User: How can a nanobody grip a patch of beta strands where hydrophobic side chains and glycines lie among arginines and glutamates? The target is ferrous iron transport protein A from Sphaerisporangium.

Target sequence: MEYTVKVRRGVDAEAWGMRIGIRRFTGGDGPRAVLLGVRAAGAAEPEAFLLGPGESAEAGGRVLVVREIAAEHVLVASEGEPWPGAGTEPPA

Starting nanobody: QVQLQESGGGLVQAGGSLRLSCAASGSTFSIYNMGWYRQAPGKQRELVAHSNRNGGTYYADSVKGRFTISRDNAKNTVYLQMNSLKPEDTAVYYCNAVRLTPSGGLDEYWGQGTQVTVSS

Here is the predicted structure of the unmutated complex.
Amino acid sequence: MEYTVKVRRGVDAEAWGMRIGIRRFTGGDGPRAVLLGVRAAGAAEPEAFLLGPGESAEAGGRVLVVREIAAEHVLVASEGEPWPGAGTEPPA
Amino acid sequence: QVQLQESGGGLVQAGGSLRLSCAASGSTFSIYNMGWYRQAPGKQRELVAHSNRNGGTYYADSVKGRFTISRDNAKNTVYLQMNSLKPEDTAVYYCNAVRLTPSGGLDEYWGQGTQVTVSS
Repeated sequence: MEYTVKVRRGVDAEAWGMRIGIRRFTGGDGPRAVLLGVRAAGAAEPEAFLLGPGESAEAGGRVLVVREIAAEHVLVASEGEPWPGAGTEPPA
Repeated sequence: QVQLQESGGGLVQAGGSLRLSCAASGSTFSIYNMGWYRQAPGKQRELVAHSNRNGGTYYADSVKGRFTISRDNAKNTVYLQMNSLKPEDTAVYYCNAVRLTPSGGLDEYWGQGTQVTVSS
């Protein structure tokens, strides 16, 4: 089952055993995209992905999809509960 | 440091095709997300297409179905195949490479640009 996590600008989210953060939004008049930084559990280094709406990247053995890019956040989706055992609520 | 050099620009009639190339030197190409941006006179630079290092591509709505980004890691080169060109595609096209450093900072490079002019 697909779940969606809101990732806010300036605040990394923890979901699916990953730390996910916005590094920047694309500027200019064209379609918006986002540069996401992702550090999966056990990874020595973070990875970055430049993604537009509906685009995906593989990280931490799973597919992350950007469902929406808004002014101050993005919606990131993946299969499986973001916080197993805690329902859909993010950790503190 | 990484240096990026675009080529393949030029003058083409509307409906024509061009293939842009961007050759990278100075670092391992395969660790970067690669993209193409364009800038027309008096406008801001805009994202046209990108190819993430682990797969996945993005295209601006105005070029979907007409442009294709591809990469050849063995040649350290990214390509933009541009078909069905329109006068509004006229711009300087820039290659971009970006990744995160181990400390989480941005490691980003731009080429010098190649002019594409589409006549009606």

Reply: It has to cover the nonpolar surface while leaving each charge a partner or access to water. All structures and binding effects here are computed predictions, not experimental findings. Numbering runs sequentially along each chain, without an antibody scheme, and each step starts from the running best.

User: Take R99F+T101Y in CDR3. Binder R99 has no stable partner, and T101 only grazes target P46. What happens?

Reply: Predicted binding is far weaker, and no reliable pose emerges. Two new aromatic rings may disturb the loop, though the old contacts offer little explanation. The starting design stays.

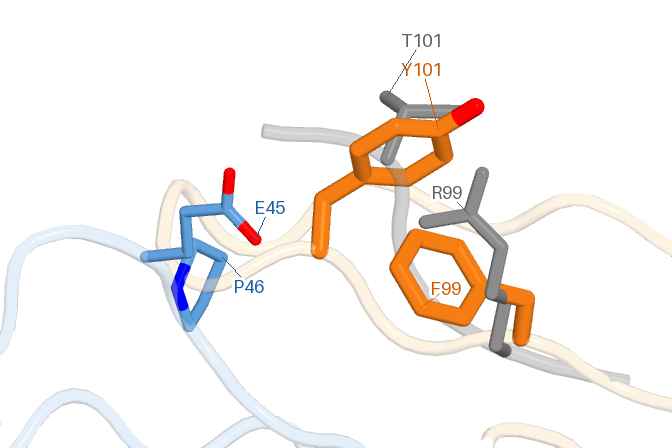
R99F+T101Y is overlaid on the earlier pose near target E45 and P46, with old side chains gray, new ones orange and target residues blue. The close-ups each come from a single predicted structure, whose polar contacts are dashed; the text goes by what most predictions agree on, which may be fewer bonds.

User: What about N52L+Y58S in CDR2? N52 lies against target F49 and L50, hydrogen bonding to the latter's backbone, while Y58 meets target G52 and E55.

Reply: Computed binding goes down sharply, and the nanobody cannot be placed with confidence. Removing a hydrogen-bonding group and a ring together probably costs CDR2 too much support.

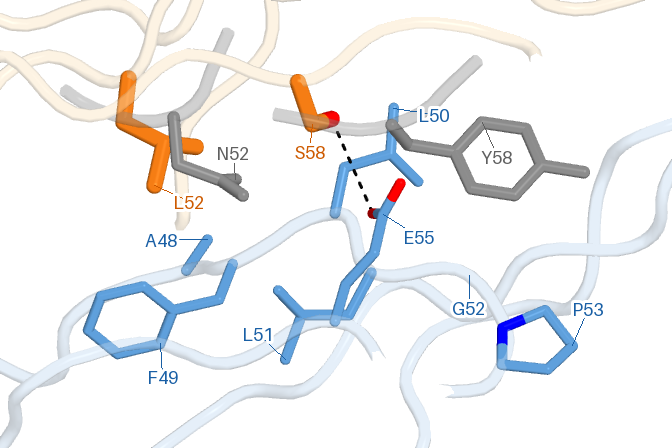
N52L+Y58S is shown with target F49, L50, G52 and E55.

User: And N54R+G104Y? In CDR2, N54 hydrogen bonds to target E47; in CDR3, G104 brushes target R23 and P46.

Reply: The predicted effect is positive, making this the running best. R54 forms a salt bridge with target E47 and a hydrogen bond to the target's E58 backbone. Y104 covers target R19, R39 and P46, and its backbone bonds to target R23. Charge pairing, added coverage or both could be responsible.

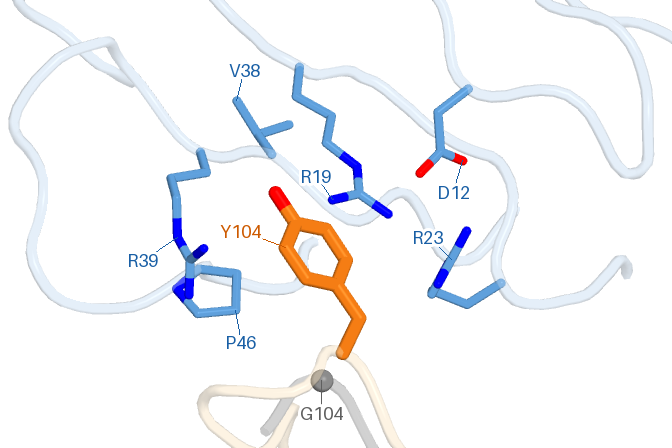
G104Y appears among target R19, R23, R39 and P46.

User: How does N52T+T101A fare? N52 touches target F49 and bonds to the target's L50 backbone, while T101 skims target P46.

Reply: It is computed to be strongly unfavorable. T52 holds no lasting contact and Y58 leaves target L50, although binder L106 gains target L35. Threonine's branching near the backbone may fit poorly here.

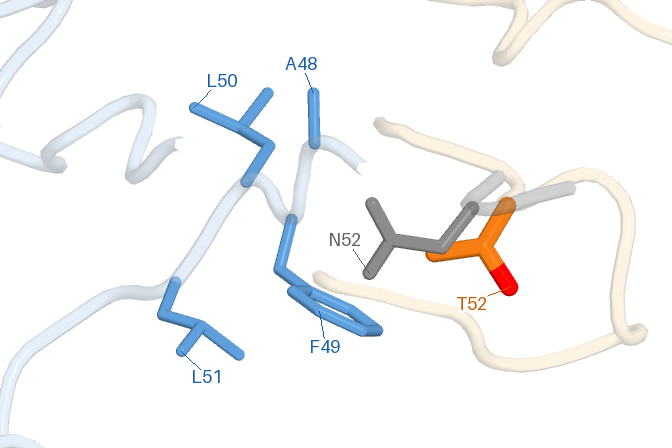
N52T is drawn beside target F49 and L50.

User: What of Y58R+L100G? Y58 rests on target A33, L50 and G52, and L100 in CDR3 on target R23, P46, E47 and A48.

Reply: Computed binding goes down a long way. R58 gains a salt bridge to target E55, but G100 scarcely reaches target P46 and A48. The new charge pair probably cannot repay the lost packing.

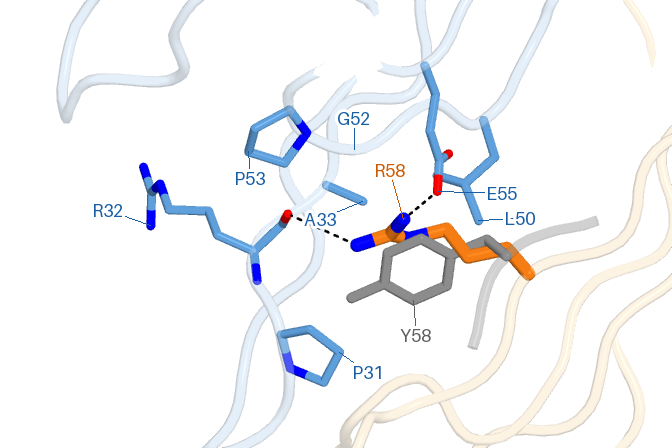
Y58R is shown near target R32, A33 and E55.

User: Consider H50R+Y104W. H50 in CDR2 contacts target L50, and Y104 covers target R19, R39 and P46.

Reply: Predicted binding is much weaker. R50 still meets target L50, and W104 spreads onto target G37 and V38, but the backbone bond to target R23 disappears. Y58 also loses target A33 and L50, suggesting that the larger residues unsettle the fit.

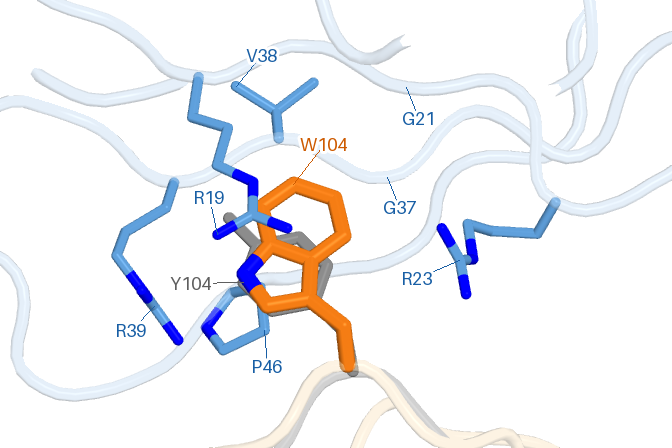
Y104W appears with target R19, R23, G37, V38, R39 and P46.

User: What does N52D+V98L do? N52 has its contacts with target F49 and the L50 backbone; V98 in CDR3 hardly reaches target L35.

Reply: Computed binding goes up, and both swaps join the running best. L98 now sits against target L35, while D52 keeps target F49 without the backbone bond. Leucine's longer reach is a plausible cause, though neither swap is tested alone.

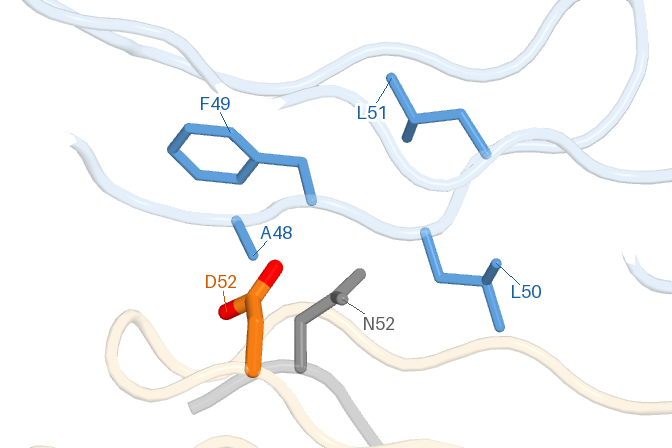
N52D is drawn next to target F49 and L50.

User: And R53N+L100H? R53 in CDR2 forms a salt bridge with target E47, and L100 nestles against target R23, G37, P46 and A48.

Reply: The predicted effect is strongly negative, with no dependable pose. Removing a charge pair while putting a polar ring in leucine's place may undermine both loops.

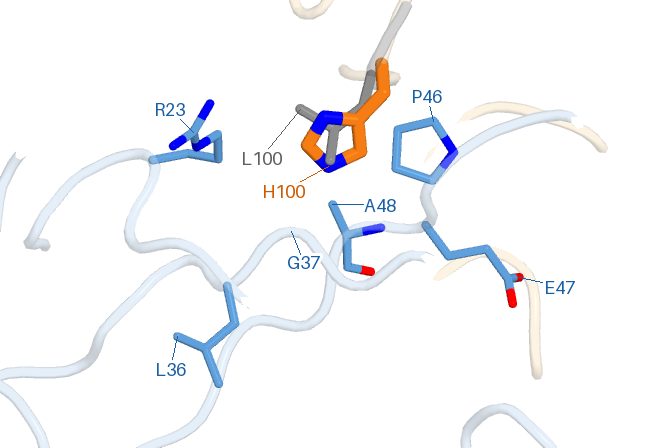
L100H is overlaid on the earlier pose near target R23, G37, P46 and A48.

User: How about Y58F+P102M? Y58 touches target A33 and L50. P102 in CDR3 meets target E45, and its backbone bonds to target R39.

Reply: Predicted binding is essentially unchanged, so the running best stays. F58 keeps both contacts, suggesting that the ring matters more than the hydroxyl. M102 retains target E45 but loses the backbone bond.

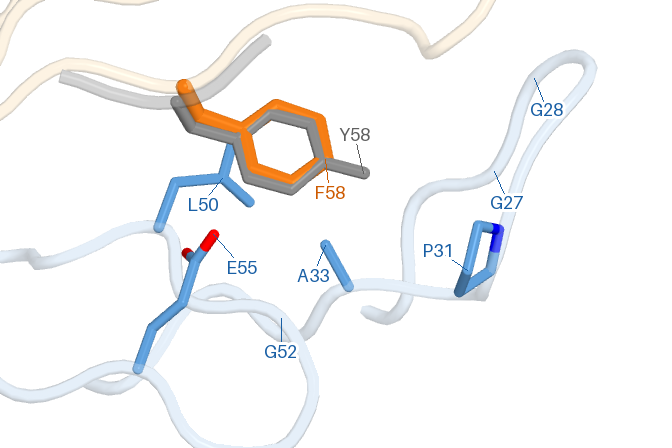
Y58F is shown beside target A33 and L50.

User: What follows from R53K+L100F? R53 pairs with target E47, and L100 contacts target R23, G37, P46 and A48.

Reply: The pair is computed to be highly unfavorable. K53 touches target E47 without a salt bridge, while F100 adds target L35 and L36. Wider contact need not mean better fit: the rigid ring or the lost charge pair may outweigh it.

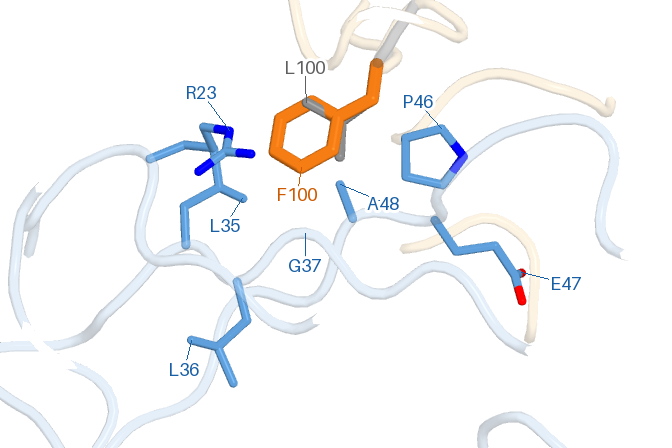
L100F appears among target R23, L35, L36, G37, P46 and A48.

User: Suppose the step is Y58D+S103G. Y58 lies on target A33 and L50, and S103 in CDR3 just brushes target R39.

Reply: Computed binding goes down steeply, leaving the pose uncertain. Aspartate probably suits that nonpolar patch poorly, and glycine may loosen CDR3.

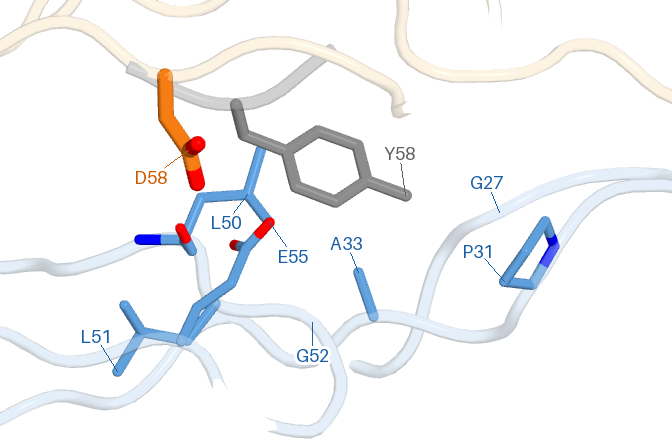
Y58D is drawn with target A33, L50 and E55.

User: What about Y104M+D107L? Y104 covers target R19, R23, G37, R39 and P46, with hydrogen bonds to all three arginines. D107 in CDR3 has no regular partner.

Reply: Predicted binding is stronger, and this becomes the running best. M104 touches target R19, R23, G37, V38 and P46, keeping its backbone bond to R23. L107 finds no partner, but binder L106 gains target L35, while R53 loses its salt bridge. Flexible methionine may settle better here, or removing the aspartate may help indirectly.

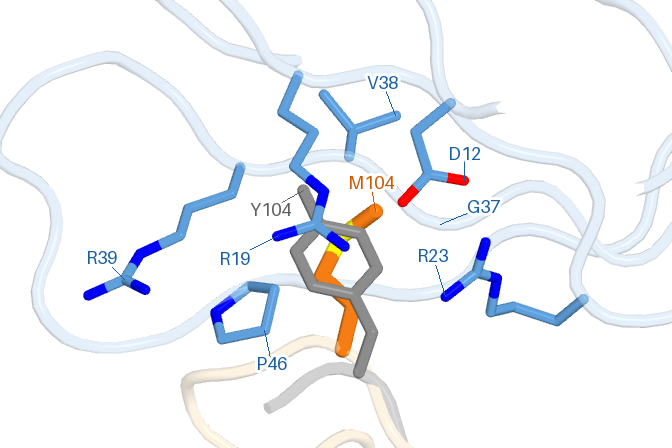
Y104M is shown among target R19, R23, G37, V38 and P46.

User: And L98W+S103M? L98 rests on target L35, while S103 grazes target R19 and R39.

Reply: The predicted effect is negative and large. W98 reaches target A48 as well as L35, and M103 only skims target R19. Binder N33 loses its hydrogen bond to the target's A48 backbone, so tryptophan may be crowding that strand.

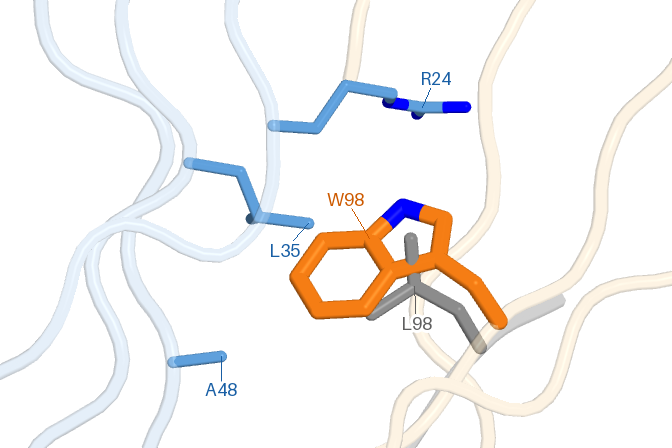
L98W appears beside target R24, L35 and A48.

User: How does L98I+E108K turn out? L98 contacts target L35, and E108 in CDR3 forms a salt bridge with target R24.

Reply: Predicted binding is far weaker, and the pose shifts. Neither new residue keeps a stable contact. Lysine is probably repelled by target R24, and isoleucine may lack leucine's reach.

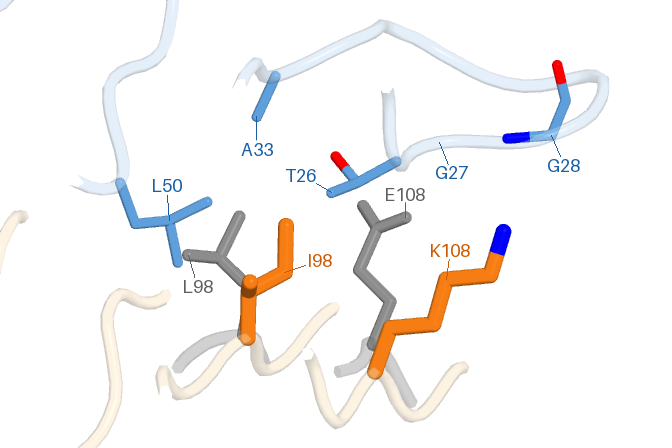
L98I+E108K is shown near target T26, G27, G28, A33 and L50, with the old binder overlaid on the new pose.

User: What of I31L+T101S? I31 in CDR1 has no consistent contact, and T101 lightly touches target P46.

Reply: Computed binding stays about level, and neither swap is kept. L31 grazes target E45 and S101 still skims target P46, so both positions seem peripheral enough to accept these modest changes.

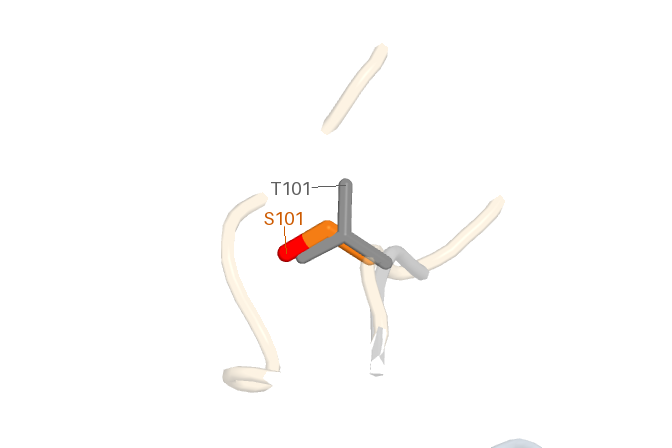
T101S is shown with no target residue close enough to draw.

User: And R53V+S103P? R53 now only brushes target P46 and E47, as S103 does target R19 and R39.

Reply: This step is computed to be unfavorable. Both new residues remain at the fringe, but P102 loses its backbone bond to target R39, and R54 leaves target F49. A second consecutive proline may constrain CDR3 awkwardly.

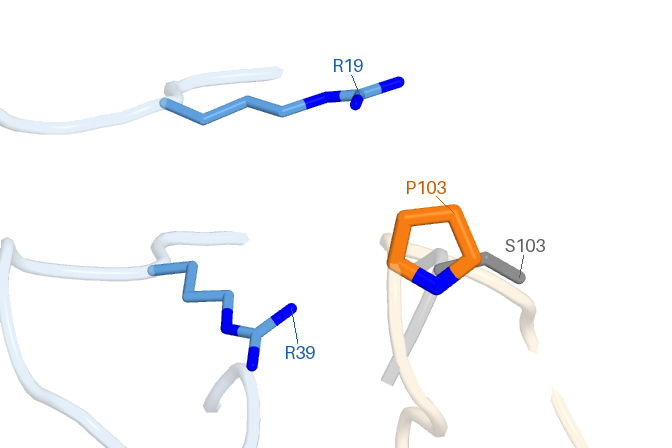
S103P is drawn near target R19 and R39.

User: Consider R54S+L100W. R54 pairs with target E47 and leans on target F49; L100 touches target R23, P46, E47 and A48.

Reply: Computed binding goes down heavily, and no trustworthy pose remains. Serine cannot supply the salt bridge, and tryptophan is probably too bulky for leucine's place.

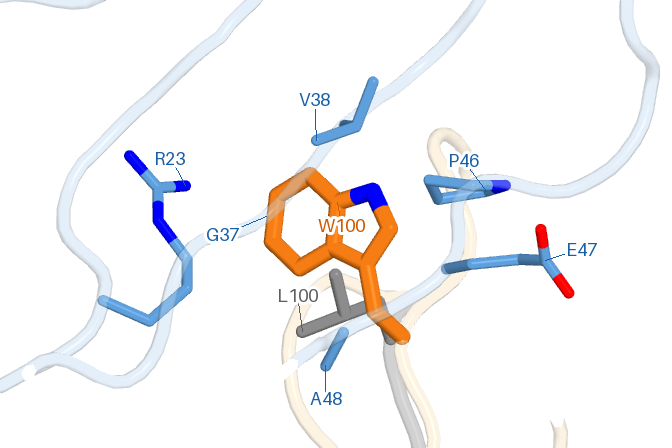
L100W is overlaid on the earlier pose near target R23, P46, E47 and A48.

User: What does H50M+L100M do? H50 meets target L50, and L100 again lies against target R23, P46, E47 and A48.

Reply: Predicted binding is weaker. Both methionines keep those partners and M100 adds target G37, while M104 stops packing against target R23. The contacts do not clearly explain the decline.

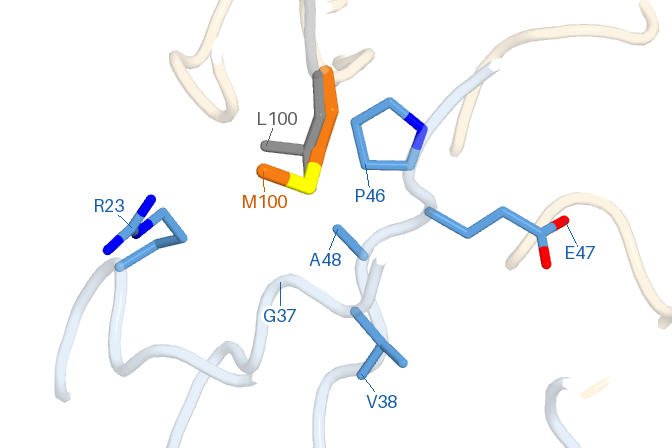
L100M appears with target R23, G37, P46, E47 and A48.

User: Which design comes out best overall?

Reply: It carries N52D+N54R+V98L+G104M+D107L. Its predicted binding is far stronger than the starting design's, and its interface is modelled with confidence.

Final nanobody: QVQLQESGGGLVQAGGSLRLSCAASGSTFSIYNMGWYRQAPGKQRELVAHSDRRGGTYYADSVKGRFTISRDNAKNTVYLQMNSLKPEDTAVYYCNALRLTPSMGLLEYWGQGTQVTVSS

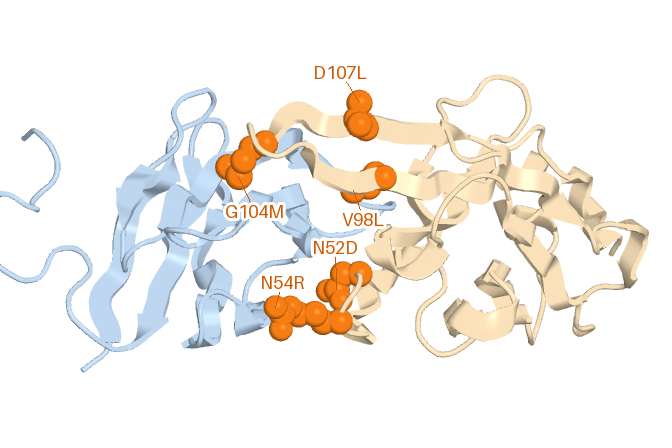
The whole final complex shows the target in pale blue and the binder in pale orange, with side chains that differ from the start as orange spheres.

User: So what does this target want from a binder?

Reply: The predictions favor medium-sized hydrophobic side chains in CDR3: L98 on target L35, L100 between target R23 and the P46 to A48 stretch, and M104 over target G37, V38 and nearby arginines. In CDR2 they favor an aromatic ring at 58 over target A33 and L50, with H50 alongside and aspartate or asparagine at 52 against target F49.

Complementary charges flank this packing, R54 facing target E47 and E108 facing target R24. Hydrogen bonds involving backbone link binder N33, P102 and M104 to target A48, R39 and R23 respectively, while framework residues touch the target's G27 to G30 loop.

The predictions disfavor designs that replace L100, remove the ring at 58, put tryptophan at 98 or 104, or reverse the charge at 108. Because every swap comes paired with another, these individual preferences remain inferences, but together they favor close fit and matched charges over sheer bulk.